The target is a DUF4177 domain-containing protein from Rhodobacterales.

Target sequence: MNNTPVTGHLIPMKQLLFSILVTGLSATAAQAACYADYKAKQDDPLRLHYGVAEISGDCTVRSAERQLQGRLASQGWTLLNVLSVFDDAGLDERKDSAGDNYLRY

Starting minibinder: DDDDVAGVEIDLQLDNDPQNLQILYDMILQLYEEEEKREENRMEELRSNKVAIKQLMKAVKKVKGAGKLMRKLKRLAKKLKRLMKKKQ

The predicted pose of the binder on its target:
């Protein structure tokens, strides 16, 4: 009943920390995190931005275009083009370029 | 002298980043191509695109080795001027 005491369940404090860290990262990786970078505009006046957004489901440019077109339009932006899709490893190199539009929409 | 007053906003860091210069060029080119296809052009959109080209040219002049992009921009600026004259 509770015969698996400190060792069985409480090793979890180190393994839990290890497992939580690994499981937390694994949970993100298990979902196959997908991101896209894109270009968008507004008119009158002309506003242009480059951004990075998280994509759900299929990690393809076409899926990202469908999702971002609606998400951006709800905020008054017109999607111009999705440039690429990528995983977590592609985030850092795009963060400065995206600026305020990094994971914003 | 229609350039900066309307306030074209480019939300992209242009300094020290050749990739961002190319991204902005591609946006400007896409806007030009969309207007070129229109039966009736909106002059405000063409003026805004002209301002964006000028801003990009200023940024490209600061970057060594960007001569190819500058040549593309000059050609695009000429095309835009012709479109603005034709489609008034």
């Amino acid at each position: 009943m509770n015969n698996t005491p400190v060792t069985g369940h409480l090793i979890p404090m180190k393994q839990l920390l290890f497992s939580i860290l690994v499981t937390g990262l694994s949970a993100t990786a298990a979902q196959a995190a997908c991101y896209a970078d894109y270009k968008a505009k507004q008119d009158d006046p002309l506003r242009l931005h480059y951004g990075v957004a998280e994509i759900s489901g299929d990690c393809t440019v076409r899926s990202a275009e469908r999702q971002l077109q609606g998400r951006l339009a709800s905020q008054g932006w017109t999607l111009l083009n999705v440039l690429s899709v990528f995983d977590d490893a592609g985030l850092d190199e795009r963060k400065d370029s995206a600026g305020d539009n990094y994971l914003r929409y | 002298d229609d350039d900066d007053v309307a306030g074209v906003e480019i939300d992209l860091q242009l300094d020290n980043d050749p990739q961002n210069l190319q991204i902005l060029y591609d946006m400007i080119l896409q806007l030009y191509e969309e207007e070129e296809k229109r039966e009736e052009n909106r002059m405000e959109e063409l003026r805004s695109n002209k301002v964006a080209i000028k801003q990009l040219m200023k940024a490209v002049k600061k970057v060594k080795g960007a001569g190819k992009l500058m040549r593309k921009l000059k050609r695009l600026a000429k095309k835009l001027k012709r479109l603005m004259k034709k489609k008034q």

All structures and binding effects here are computed rather than measured, so they may be mistaken.

Q: What do N16S and S48E do to the starting binder?

A: Computed binding goes down. Binder position 16 has no steady contact either way. In helix 2, E48 keeps serine's contact with target L46 and adds a hydrogen bond to its backbone, so the contacts don't explain the decline.

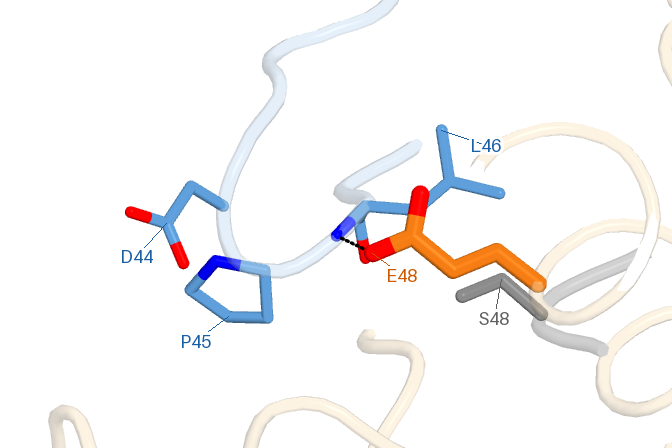
S48E beside target D44, P45 and L46, with the old side chain gray, the new one orange and target residues blue. Dashes in these pictures mark polar contacts in a single prediction; the description keeps to bonds found in a majority of the models.

Q: What about I23K in helix 1?

A: This candidate is predicted to bind more weakly. I23 rests against target K39 and Y50, while lysine keeps only Y50. A positive charge probably makes a poor neighbor for the target's lysine.

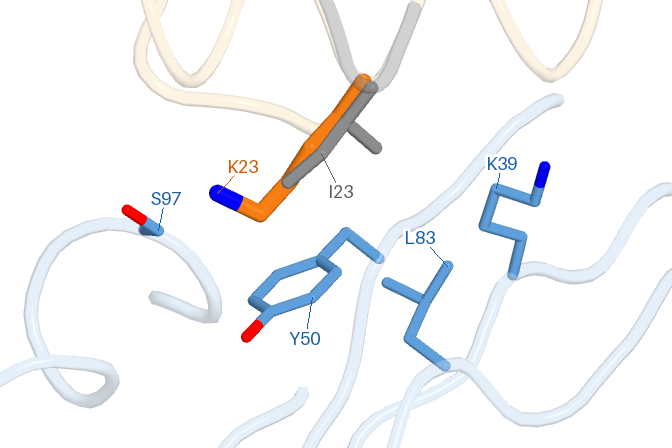
I23K with target K39, Y50, L83 and S97.

Q: How do the loop substitutions E9Q and D15N fare?

A: Predicted affinity rises, making this the parent for subsequent candidates. Q9 keeps the backbone hydrogen bonds to target L46 and L48, and trades a salt bridge with target R47 for a hydrogen bond. Position 15 has no steady contact before or after. Both substitutions remove negative charge, but neither can be credited alone.

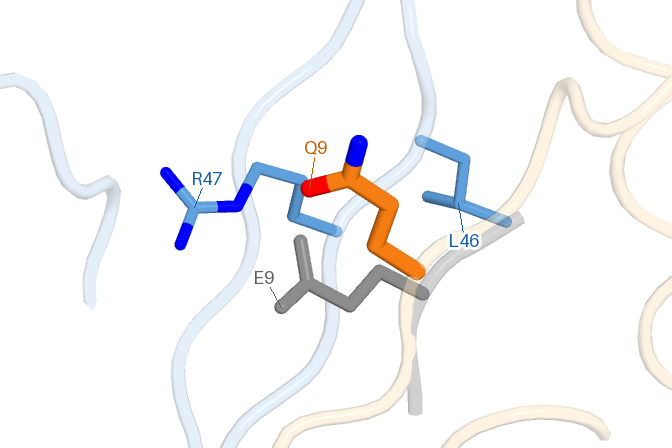
E9Q next to target L46 and R47.

Q: What happens with M27I and L31E in helix 1?

A: Computed binding drops sharply, and the binder cannot be placed reliably. In the parent, M27 nestles among target K39, L48, H49 and L80, while L31 touches target K41 and L46. Branching at one position and charge at the other may disrupt this largely nonpolar packing.

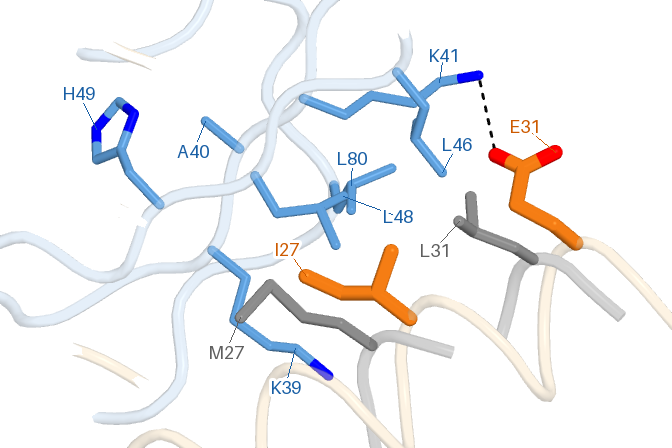
M27I and L31E among target K39, K41, L46, L48, H49 and L80.

Q: And N20L, K37Q and R42H together?

A: The trio is predicted to be helpful and carries forward. L20 gives up asparagine's hydrogen bond to target S97 but still lies against it. H42 loses a salt bridge to target D44, and position 37 has no lasting contact. The binder also shifts: I10 replaces V8 against target L46, and D11 takes over Q9's backbone bond to that residue. The new fit may explain the gain, though no substitution is isolated.

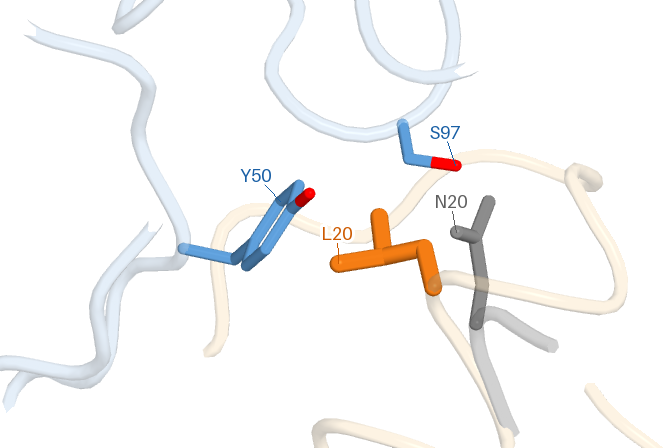
N20L near target Y50 and S97.

Q: What does L31E do by itself?

A: Predicted affinity falls steeply. Leucine's contact with target L46 gives way to a salt bridge with target K41, but the glutamate also sits near the negative target D43. Binder D11 loses its backbone bond to target L48 too. A new ion pair apparently cannot replace hydrophobic contact here.

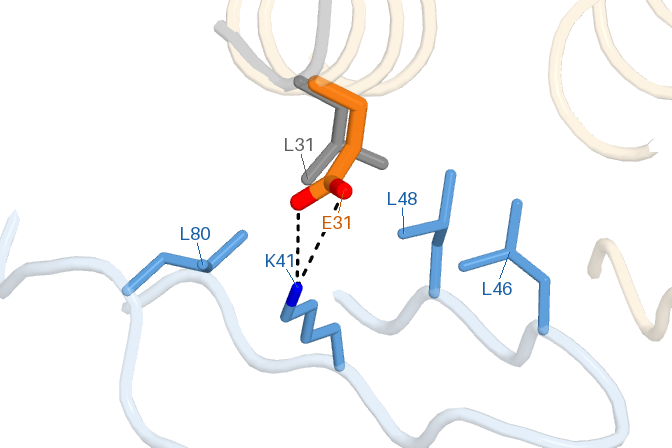
L31E with target K41, L46, L48 and L80.

Q: How about I10N, D17L and L24Y?

A: This candidate is predicted to bind much more weakly. In the loop, N10 loses isoleucine's contact with target L46, and L17 loses aspartate's hydrogen bond to target S97. Y24 in helix 1 reaches target L48 better than leucine does, but binder D11's backbone bonds disappear. The loop's losses likely outweigh the added packing.

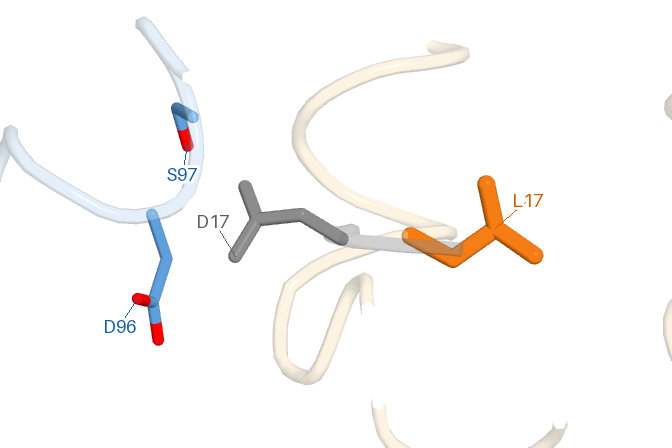
D17L beside target D96 and S97.

Q: What comes of pairing L12A with S48R?

A: Computed binding goes far down. The short A12 no longer reaches target L48, while R48 adds a salt bridge to target D44. The binder shifts, and its I10 and D11 let go of target L46. L12 may help seat the loop, though either substitution could be responsible.

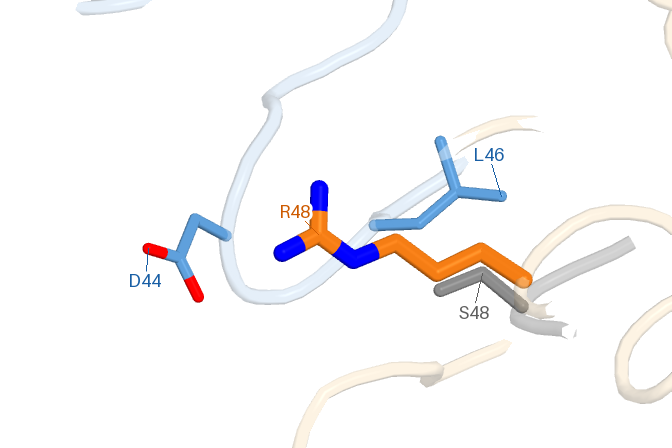
S48R beside target D44 and L46.

Q: Where do I10L, D17G and L31P lead?

A: They are predicted to be very harmful, leaving no dependable binding arrangement. The parent's I10 and L31 both touch target L46, and its D17 hydrogen-bonds to target S97. Proline could distort helix 1 and glycine could loosen the loop, but the three effects cannot be separated.

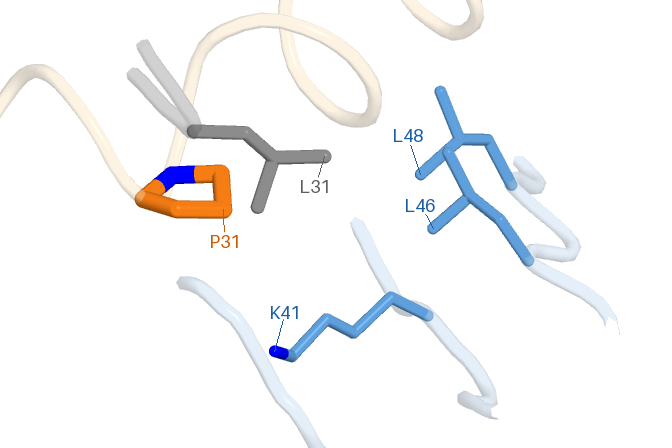
L31P, laid onto the parent's pose, with target K41, L46 and L48.

Q: Does D11E make a difference?

A: Predicted affinity holds about level, and the parent stays. The longer side chain forms a salt bridge with target R47, while the bonds to target L46 and L48 persist. Those run between backbones, which may be why either acid serves.

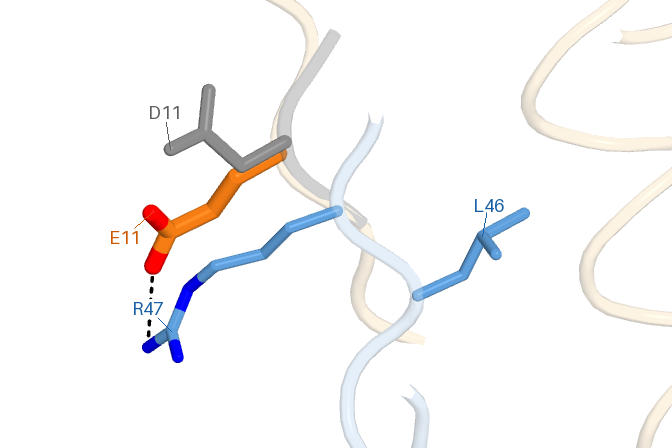
D11E next to target L46 and R47.

Q: What is the effect of L24M in helix 1?

A: The candidate is predicted to bind more tightly and becomes the parent. Leucine only grazes target L48, whereas methionine settles against it. Binder L31 also gains contact with that leucine, and binder Q13 with target H49. Methionine's longer, flexible chain plausibly fills a gap.

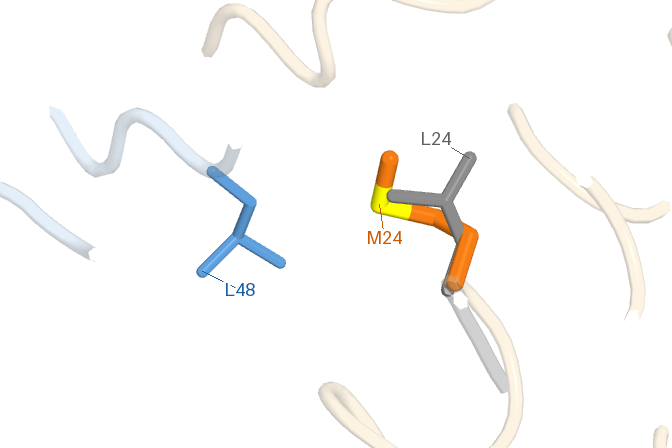
L24M beside target L48.

Q: How does the binder respond to M27D and Q30N?

A: Computed binding plunges, with no trustworthy placement on the target. M27 spans target K39, L48, H49 and L80, and Q30 hydrogen-bonds to that same lysine. A short, charged aspartate probably suits this patch poorly, and asparagine may lack glutamine's reach.

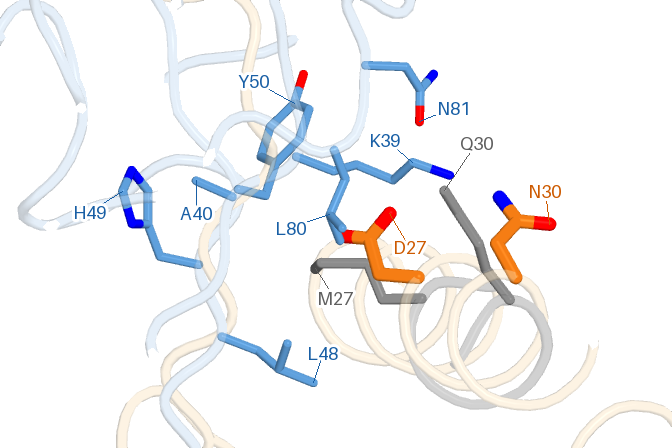
M27D and Q30N, laid onto the parent's pose, with target K39, L48, H49 and L80.

Q: What about Q13R with E44Y?

A: Predicted affinity falls. R13 gains a salt bridge to target D100 but gives up glutamine's contact with target H49 and hydrogen bond to target N101. In helix 2, Y44 lies against target D44, removing a close pairing of like charges. Binder V8 and Q9 replace I10 and D11 at target L46, a slip that may cost more than the new contacts provide.

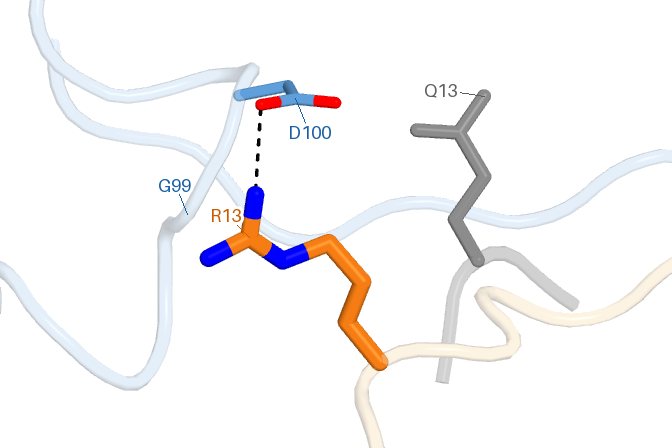
Q13R near target G99 and D100, with the old binder laid onto the new pose.

Q: How does L20F compare with the parent?

A: It is predicted to bind more weakly. Leucine touches target Y50 and S97, while phenylalanine keeps only S97. Binder Q13 loses its contacts and D11 loses a backbone bond, suggesting that the bulky ring unsettles the neighboring loop.

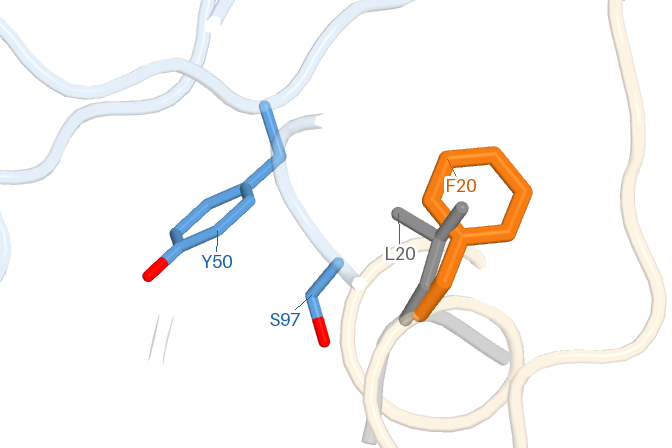
L20F near target Y50 and S97.

Q: What does N15S change?

A: It is predicted to be harmless but no gain, so it is not kept. Serine loses the hydrogen bond to target D96's backbone. Meanwhile, binder Q13 gains bonds to the backbone of target Y50, S97 and A98, which may compensate.

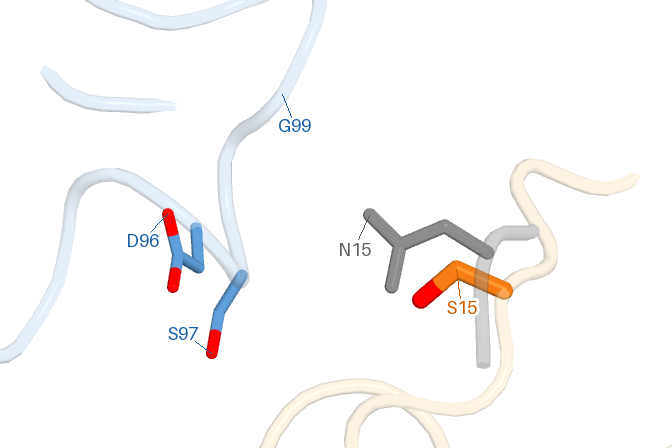
N15S with target D96, S97 and G99.

Q: What happens with D17N and Q19F?

A: Computed binding goes down. N17 keeps its hydrogen bond to target S97 and removes a negative charge near target D96, but loses packing against both. F19 touches target Y50 and S97, giving up glutamine's hydrogen bonds to target E93 and S97. Binder D11's backbone bonds also vanish, so lost hydrogen bonding is a plausible cause.

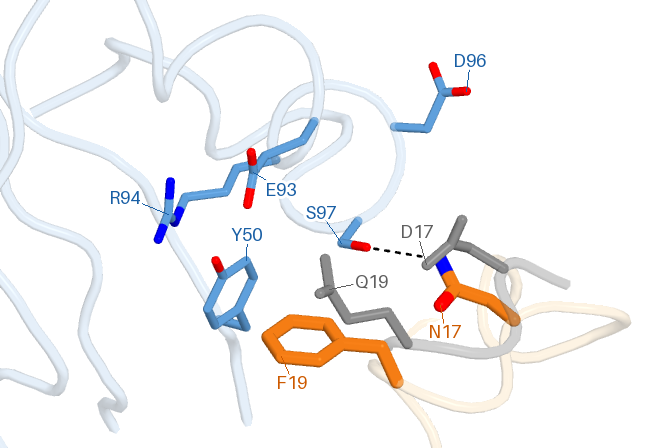
D17N and Q19F with target Y50, E93, D96 and S97.

The best design overall carries E9Q, D15N, N20L, L24M, K37Q and R42H, and is predicted to bind far more tightly than the start.

Final sequence: DDDDVAGVQIDLQLNNDPQLLQIMYDMILQLYEEEEQREENHMEELRSNKVAIKQLMKAVKKVKGAGKLMRKLKRLAKKLKRLMKKKQ

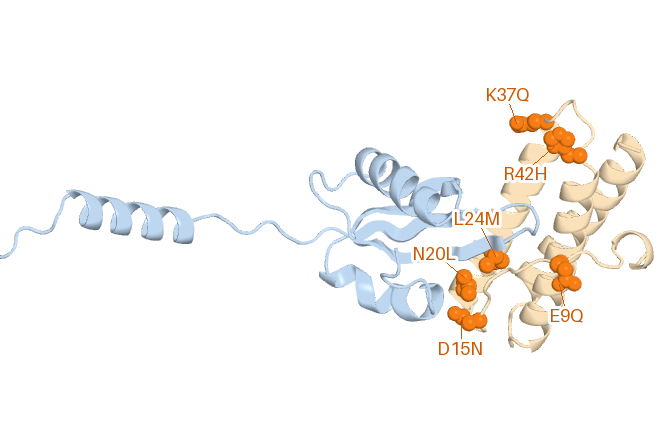
The whole final complex, with the target pale blue, the binder pale orange and side chains that differ from the start as orange spheres.

The predictions favor a hydrophobic face on helix 1. Binder L20 and I23 meet target Y50, M24 and M27 cover target L48, and L31 bridges target L46 and L48. Leucine, isoleucine and flexible methionine appear to suit this face, with polar Q19 and Q30 supplying hydrogen bonds at its edges.

They also favor a loop that pairs its backbone with target L46 and L48 through position 11, where either acid serves, flanked by nonpolar I10 and L12. Further along, polar Q13 and D17 reach target N101 and S97, while position 15 tolerates serine.

The things to avoid are charge on the hydrophobic face (lysine at 23, glutamate at 31 and probably aspartate at 27), a bulky ring at 20, and substitutions that unseat the loop. In these models, an extra salt bridge does not make up for lost packing and backbone pairing.